# Fitting a nanobody to a bacterial GIY-YIG domain protein

The site on this target, a bacterial GIY-YIG domain-containing protein, mixes nonpolar helix and strand residues with charged side chains and exposed backbone. A binder must cover the greasy surface while offering partners to the polar groups it takes out of water.

Target sequence: MPDKNWSSYLLKCSDGSLYCGVTKNMENRLIKHNEGTASKDTRSRLPVKLAAIKGDFTKREAFHLEYQIKNTPTHKKIATLNDWKPEN

Starting nanobody sequence: QVQLVESGGGLVQVGGSLRLSCVVSGSGSSAYLMGWYRQAPGKRREMVADIKGVGYTRYAGSVKGRFTISRDNAKKTSYLQMNNVKPEDTGVYYCRLLYSRPYWGQGTQVTVSS

A model of the two together, with the target as the first chain:
Amino acid sequence: MPDKNWSSYLLKCSDGSLYCGVTKNMENRLIKHNEGTASKDTRSRLPVKLAAIKGDFTKREAFHLEYQIKNTPTHKKIATLNDWKPEN
Amino acid sequence: QVQLVESGGGLVQVGGSLRLSCVVSGSGSSAYLMGWYRQAPGKRREMVADIKGVGYTRYAGSVKGRFTISRDNAKKTSYLQMNNVKPEDTGVYYCRLLYSRPYWGQGTQVTVSS
Repeated sequence: MPDKNWSSYLLKCSDGSLYCGVTKNMENRLIKHNEGTASKDTRSRLPVKLAAIKGDFTKREAFHLEYQIKNTPTHKKIATLNDWKPEN
Repeated sequence: QVQLVESGGGLVQVGGSLRLSCVVSGSGSSAYLMGWYRQAPGKRREMVADIKGVGYTRYAGSVKGRFTISRDNAKKTSYLQMNNVKPEDTGVYYCRLLYSRPYWGQGTQVTVSS
């Protein structure tokens, strides 16, 4: 079986927007976001707070969920993450 | 503003069970990455268990199969059920919440006696 050590996550940014990403280590990633070294998008909208997370997934599953969330209206993103189920 | 309060620590006999609780206050977040860490005398704090979302859990190898992390979202509470405890489980147990940054509780002492 492929390794299942990835998570898909949503951050609430200072302007109220939601940022979606994937990571193998949520604490390190959150620190990098709030230090301004993770993403141009979040760097301009600090501080960020963890709003939702789901894992542990394979890399493919986490990126698939990220893609779906990015193509989902903002008000549905958290529900989409929480309801998502990996393939059997 | 965010506060975590651990409870349920104490003295437990080898092979016994104990349930730790951690109540979160001051958080408005729906983020649910909570965990338990422990620190034995003279050692660094180490991860014991964490929980992501709706029951995705991870455990340190030394506790896998013996400890269970769970959460009650309505009560903003995380639980660590400790079964078949060993002397090596003795230490101060800390609750952790990842929200805007890591937040820590004050710790609760667990002492495993022969």

All structures and binding effects described here are computed predictions, not experimental measurements. Each mutant is built on the template, the best design so far, and compared with it. Numbering runs sequentially along each chain rather than following an antibody scheme, and residues belong to the nanobody unless marked as the target's.

## 1. Ser29Trp + Leu33Arg + Pro102His

In CDR1, Ser29 has no steady partner and Leu33 rests against target Met26 and Ile53. Pro102 in CDR3 meets target Glu27.

Predicted affinity decreases sharply, and the model finds no reliable binding pose. A charge on the nonpolar patch is a plausible cause, although this mutant cannot separate the three changes.

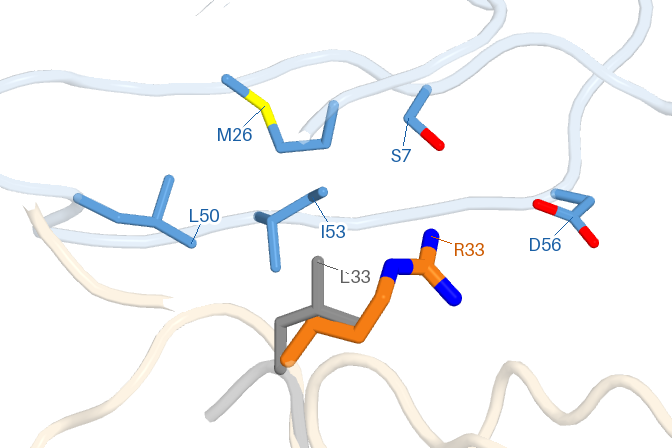
Leu33Arg overlaid on the template pose, with the old side chain gray, the new one orange, and target residues including Met26 and Ile53 blue. Only one of the repeated predictions is pictured each time, with dashes for its possible hydrogen bonds; the text follows the consensus of the predictions, so the two can differ.

## 2. Tyr56Leu + Arg96Lys + Tyr99Asn

Tyr56 in CDR2 lies against target Lys54, Gly55 and Phe57. In CDR3, Arg96 forms a salt bridge with target Glu27, while Tyr99 contacts target Lys49 and shares a backbone hydrogen bond with target Leu50.

The combination is predicted to be strongly deleterious, and its placement is uncertain. Lysine keeps the charge with less reach, and asparagine offers less packing surface; either could contribute.

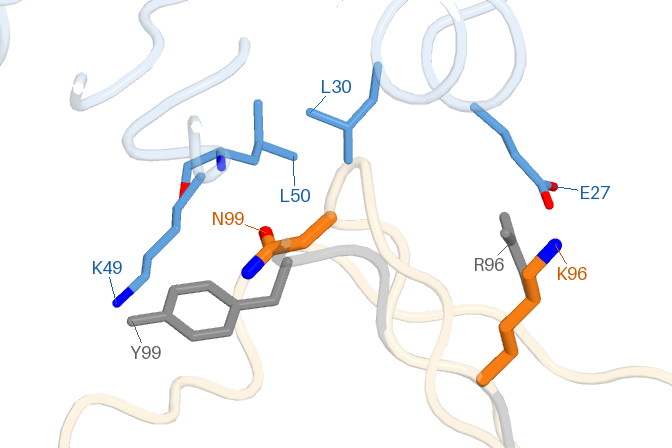
Tyr99Asn and Arg96Lys overlaid on the template pose near target Glu27, Lys49 and Leu50.

## 3. Ser30Lys + Tyr56Thr + Leu98Val

Ser30 grazes target Ala51, and Tyr56 covers the stretch around target Gly55. Leu98 in CDR3 sits against the target helix at Met26, Glu27 and Leu30.

By the model, this mutant is far less likely to bind. No dependable pose emerges, perhaps because shorter, beta-branched side chains leave gaps at two separate patches.

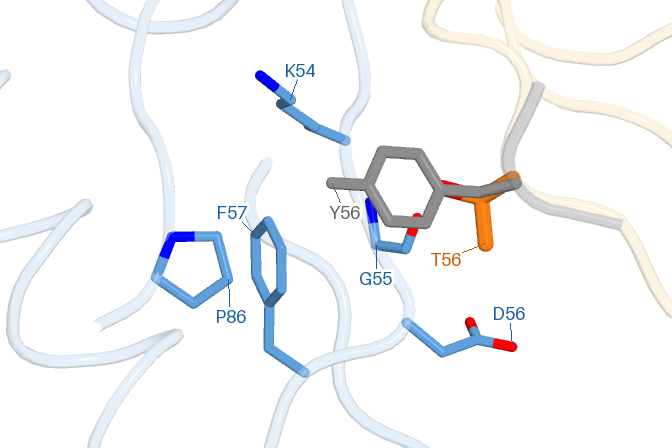
Tyr56Thr overlaid on the template pose beside target Lys54, Gly55 and Phe57.

## 4. Ala31Ser + Leu33Phe + Leu98Gly

Ala31 contacts target Ala51, while Leu33 and Leu98 converge on target Met26.

These mutations are expected to reduce affinity greatly, and the contacts cannot be assigned. Glycine removes the side chain at 98 and may loosen CDR3, so the result says little about phenylalanine at 33.

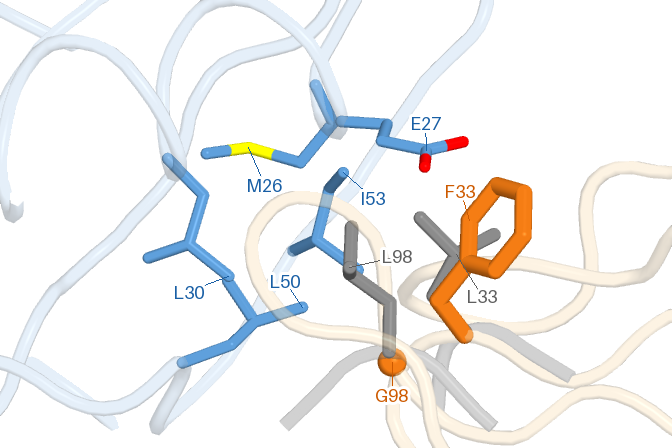
Leu98Gly and Leu33Phe overlaid on the template pose around target Met26, Leu30 and Ile53.

## 5. Tyr56His + Arg96His + Leu98Val

Tyr56 packs around target Gly55, Arg96 pairs with target Glu27, and Leu98 leans on the helix bearing that glutamate.

Predicted affinity falls steeply, with no trustworthy pose. Histidine is short and mostly neutral at physiological pH, so it probably replaces arginine poorly, and packing may also suffer.

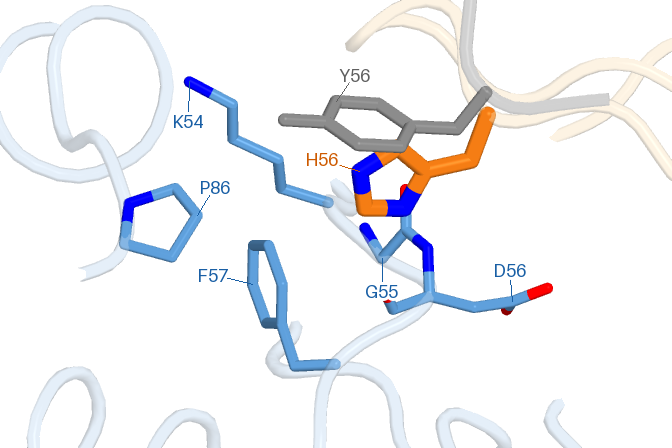
Tyr56His overlaid on the template pose near target Lys54, Gly55 and Phe57.

## 6. Gly53Leu + Tyr56Val + Leu98Val

Gly53 only brushes target Ile53. Tyr56 and Leu98 cover the patches around target Gly55 and Met26, respectively.

A large loss of affinity is predicted, and the model cannot settle on a pose. Leucine may crowd the space at 53 while the valines underfill theirs.

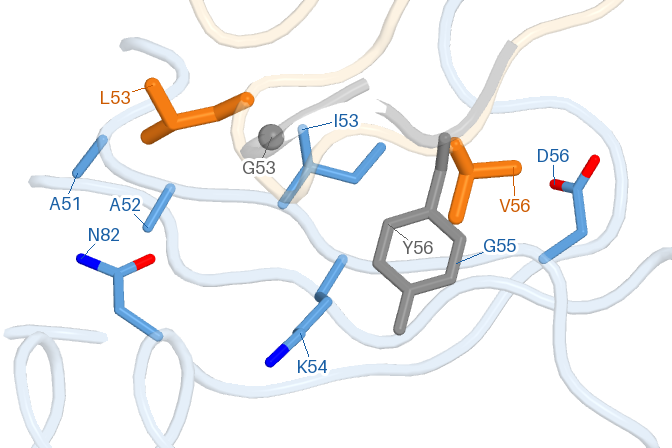
Tyr56Val and Gly53Leu overlaid on the template pose beside target Ile53, Lys54 and Gly55.

## 7. Leu33Arg

Leu33, which contacts target Met26 and Ile53, now changes alone.

The mutation is predicted to be highly deleterious and leaves no reliable pose. The likely cost is stripping water from a charge against nonpolar side chains. This change could account for mutant 1 by itself, though it does not show that the other two were harmless.

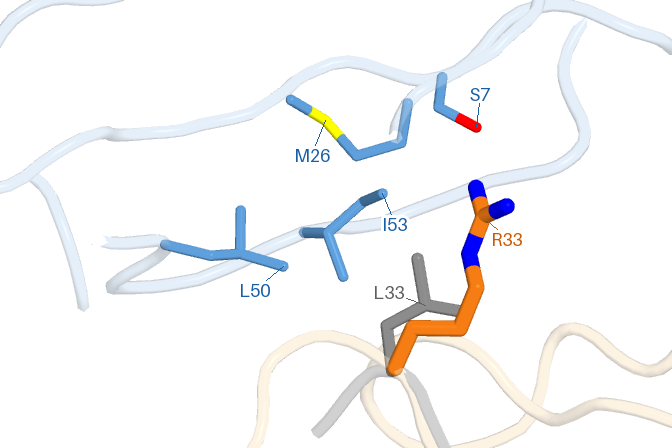
Leu33Arg overlaid on the template pose among target Met26, Leu50 and Ile53.

## 8. Ser100Tyr

In the template, still the starting nanobody, Ser100 of CDR3 makes a backbone hydrogen bond to target Asn34.

Predicted affinity increases, and this mutant becomes the template. Tyr100 keeps the bond and adds packing against target Pro47, Val48 and Lys49, while Leu98 gains target Leu50. The ring probably helps by covering surface that serine cannot reach.

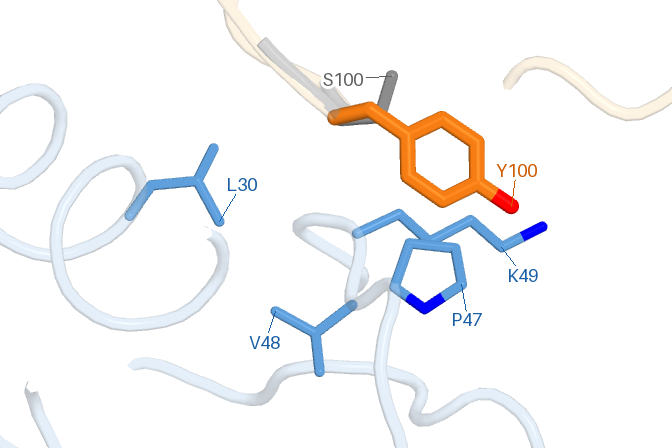
Ser100Tyr beside target Pro47, Val48 and Lys49.

## 9. Tyr32Leu + Leu33Tyr + Arg101Lys

Tyr32 lies on target Ala51 and Ala52, and Leu33 on target Met26 and Ile53. Arg101 skims target Leu30.

Together the mutations are expected to enhance affinity greatly, and all three are carried forward. Leu32 contacts target Leu50 and Ala51, Tyr33 adds target Leu50 to its predecessor's partners, and Lys101 stays peripheral. Elsewhere, Val54 gains target Asn82, while Leu98 loses target Leu30 and Leu50. A closer fit of CDR1 to the strand is plausible, but no single mutation can be credited.

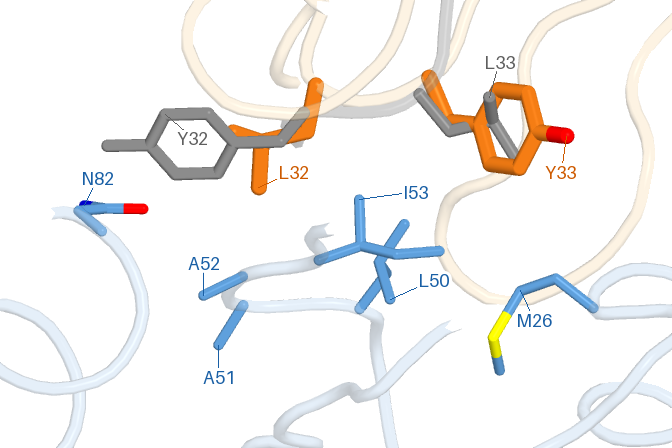
Tyr32Leu and Leu33Tyr with target Met26, Leu50, Ala51 and Ile53.

## 10. Ala31Leu + Tyr56Leu + Tyr99Ile

In this template Ala31 has no steady contact and Tyr56 only grazes target Gly55. Tyr99 still engages target Lys49 and Leu50.

The set is predicted to be beneficial and joins the template. Leu56 packs against target Gly55 and Asp56, Ile99 preserves both the packing and the backbone bond, and Leu31 finds no lasting partner. Leucine may fit better at 56, and isoleucine suits a strand-like backbone. Tyr56Leu also appeared in mutant 2, so a combination's outcome is no verdict on each member.

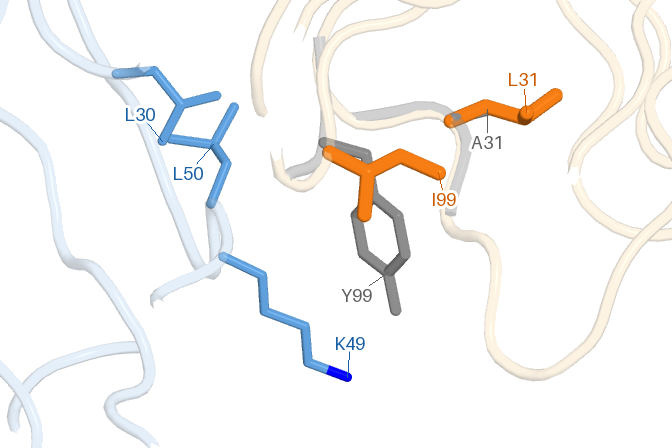
Tyr99Ile and Ala31Leu with target Leu30, Lys49 and Leu50.

## 11. Leu56Tyr + Leu98His + Tyr100Trp

Leu56 contacts target Gly55 and Asp56, Leu98 meets target Met26 and Glu27, and Tyr100 covers target Pro47 through Lys49.

The model rates this mutant much less likely to bind and cannot place it confidently. Histidine may be too polar beside methionine, or tryptophan too bulky.

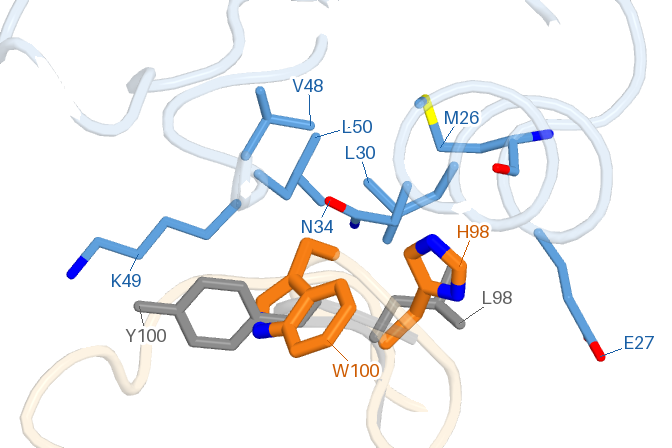
Tyr100Trp and Leu98His overlaid on the template pose near target Met26, Asn34 and Lys49.

## 12. Arg96Gly

Arg96 supplies the salt bridge to target Glu27.

Removing its side chain is expected to reduce affinity. Gly96 makes no steady contact, although the complex persists and Leu98 regains target Leu30. The charge pair therefore seems useful without being essential to the pose; added loop flexibility may also cost something.

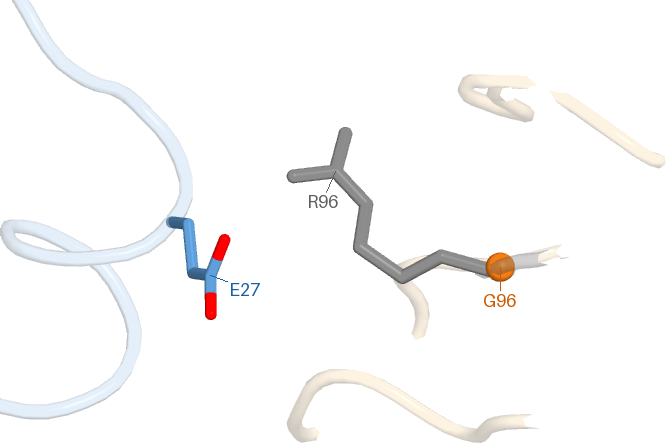
Arg96Gly opposite target Glu27.

## 13. Tyr33Met + Lys52His + Leu98Phe

Tyr33 and Leu98 share target Met26. Lys52 in CDR2 hydrogen-bonds to target Ser7, lies along target Ile53 and Gly55, and forms a salt bridge with target Asp56.

Predicted affinity drops markedly. His52 makes only glancing contacts, while Met33 and Phe98 both reach target Glu27 and Leu30. Ile99 loses its backbone bond, Val54 and Pro102 lose packing, and Asp50 comes near the like-charged target Glu27. The interface appears to shift, gaining some packing at the expense of polar pairings.

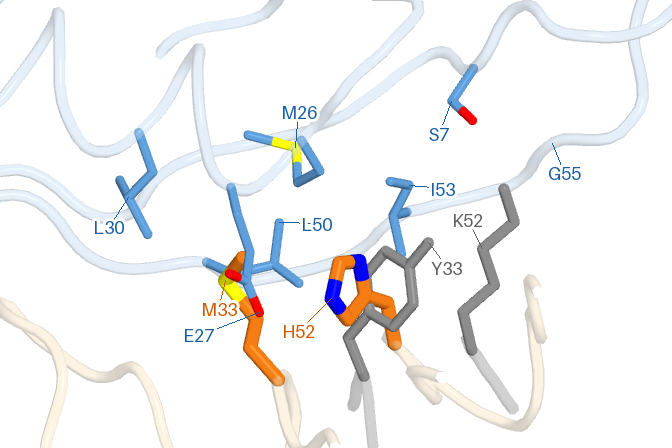
Tyr33Met and Lys52His among target Ser7, Met26, Glu27 and Ile53.

## 14. Leu32Val + Gly53Val + Tyr100Trp

Leu32 rests on target Leu50 and Ala51, Gly53 brushes target Ile53, and Tyr100 spans target Pro47 through Lys49.

This combination is predicted to be severely deleterious, with no clear pose. It shares Tyr100Trp with mutant 11 and an enlarged residue 53 with mutant 6, which makes crowding plausible but unproven.

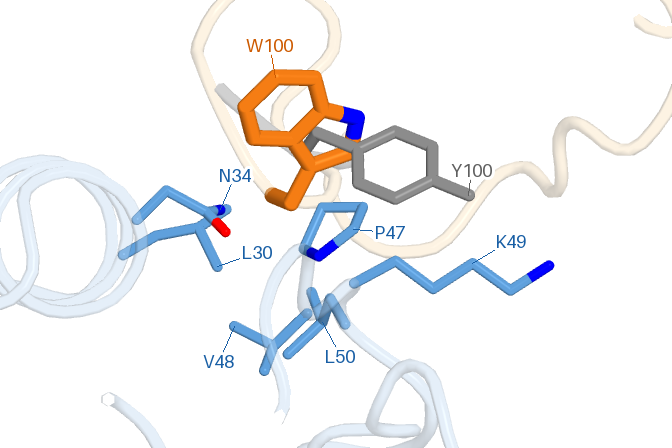
Tyr100Trp overlaid on the template pose beside target Asn34, Pro47 and Lys49.

## 15. Leu56Pro + Lys101Asp + Pro102Leu

Leu56 touches target Gly55 and Asp56, Lys101 skims target Leu30, and Pro102 sits against target Glu27 and Ile31.

Binding becomes far less likely by the model, and the pose is uncertain. Adding one proline and removing another could reshape both loops, while aspartate may be unwelcome near target Glu27.

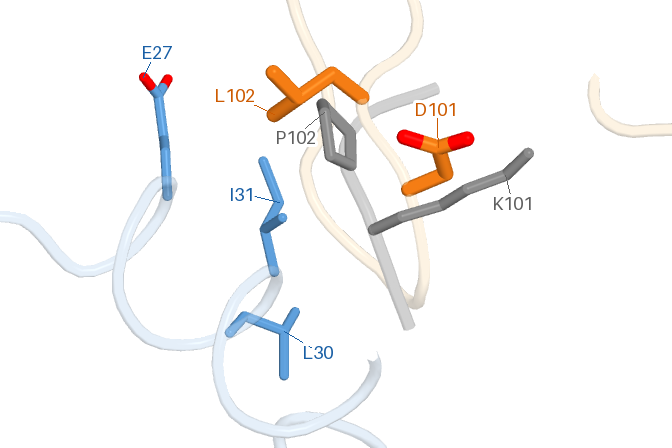
Pro102Leu and Lys101Asp near target Glu27, Leu30 and Ile31.

## 16. Gly28Asn

Gly28 in CDR1 has no steady contact with the target.

The mutation is predicted to be roughly neutral, so the template stays. Asn28 finds no partner either, which probably explains the indifference.

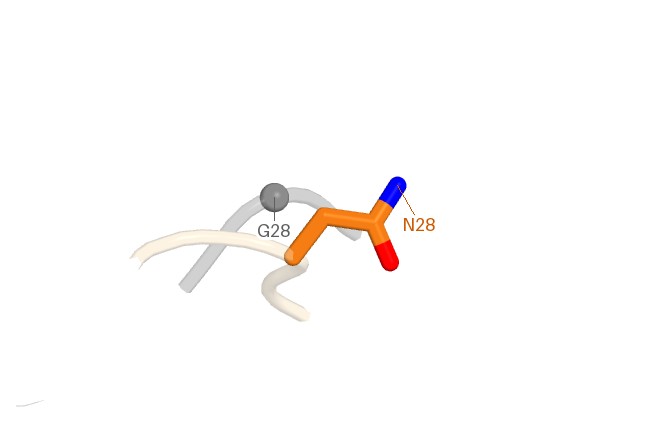
Gly28Asn, with no target residue close enough to draw.

## 17. Lys52Phe + Tyr100Asn + Pro102Asp

Lys52 pairs with target Ser7 and Asp56, Tyr100 covers target Pro47 through Lys49, and Pro102 meets target Glu27 and Ile31.

Predicted affinity decreases greatly, and no convincing pose remains. Phenylalanine cannot make lysine's polar bonds, asparagine lacks the ring, and aspartate may repel target Glu27; any of these could be responsible.

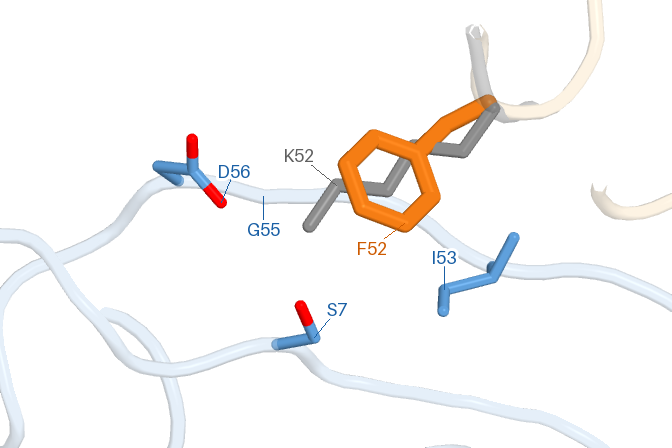
Lys52Phe overlaid on the template pose near target Ser7, Ile53 and Asp56.

## 18. Tyr100Gln

Tyr100 combines a backbone bond to target Asn34 with packing against target Pro47, Val48 and Lys49.

Glutamine is expected to reduce affinity and is not kept. The bond and the contact with target Lys49 survive, and Leu98 regains target Leu30, but target Pro47 and Val48 lose their partner. As with serine, the backbone bond without the ring seems to be worth less.

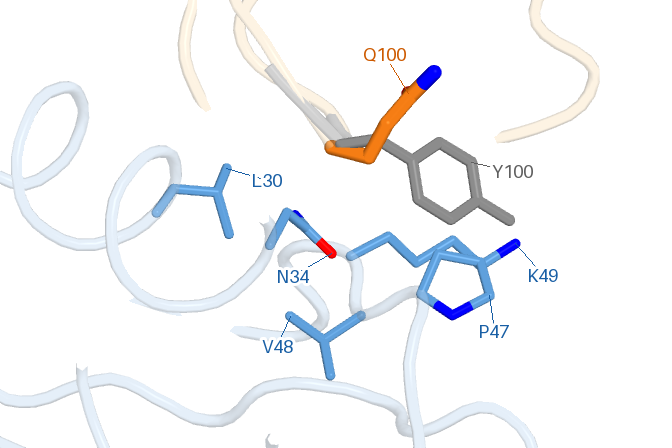
Tyr100Gln beside target Asn34, Pro47, Val48 and Lys49.

## What this target wants from a binder

The best design is mutant 10, whose interface is confidently modelled and whose predicted affinity is far above the start. It carries Ala31Leu + Tyr32Leu + Leu33Tyr + Tyr56Leu + Tyr99Ile + Ser100Tyr + Arg101Lys.

Final sequence: QVQLVESGGGLVQVGGSLRLSCVVSGSGSSLLYMGWYRQAPGKRREMVADIKGVGLTRYAGSVKGRFTISRDNAKKTSYLQMNNVKPEDTGVYYCRLLIYKPYWGQGTQVTVSS

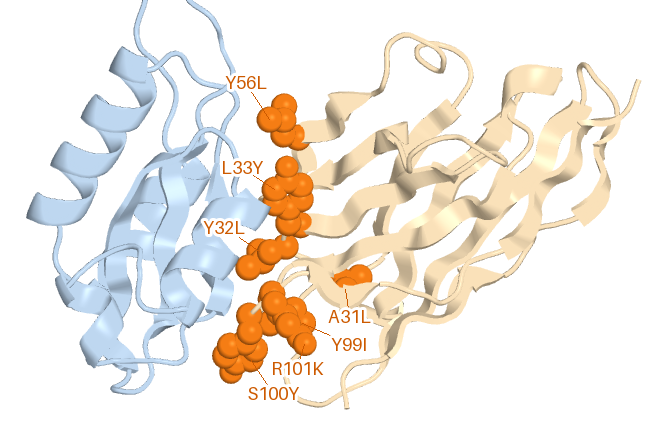
The final complex, with the target pale blue, the nanobody pale orange, and side chains that differ from the start as orange spheres.

The predictions favor an uncharged core, with Leu32, Tyr33 and Leu98 covering target Met26, Leu50, Ala51 and Ile53. Ile99 pairs with the backbone of target Leu50, and Val54, Leu56 and Pro102 extend the packing. The best-supported choice is tyrosine at 100, which reaches target Pro47 and Val48 where serine and glutamine do not.

Positive charges are favored opposite acids: Arg96 at target Glu27 and, on less direct evidence, Lys52 at target Asp56. The predictions argue against arginine at 33 and against removing the side chain at 96. Replacing Lys52, Gly53, Leu98 or Pro102, or putting tryptophan at 100, always accompanies large predicted losses, but these changes appear only in combinations, so their individual costs remain uncertain.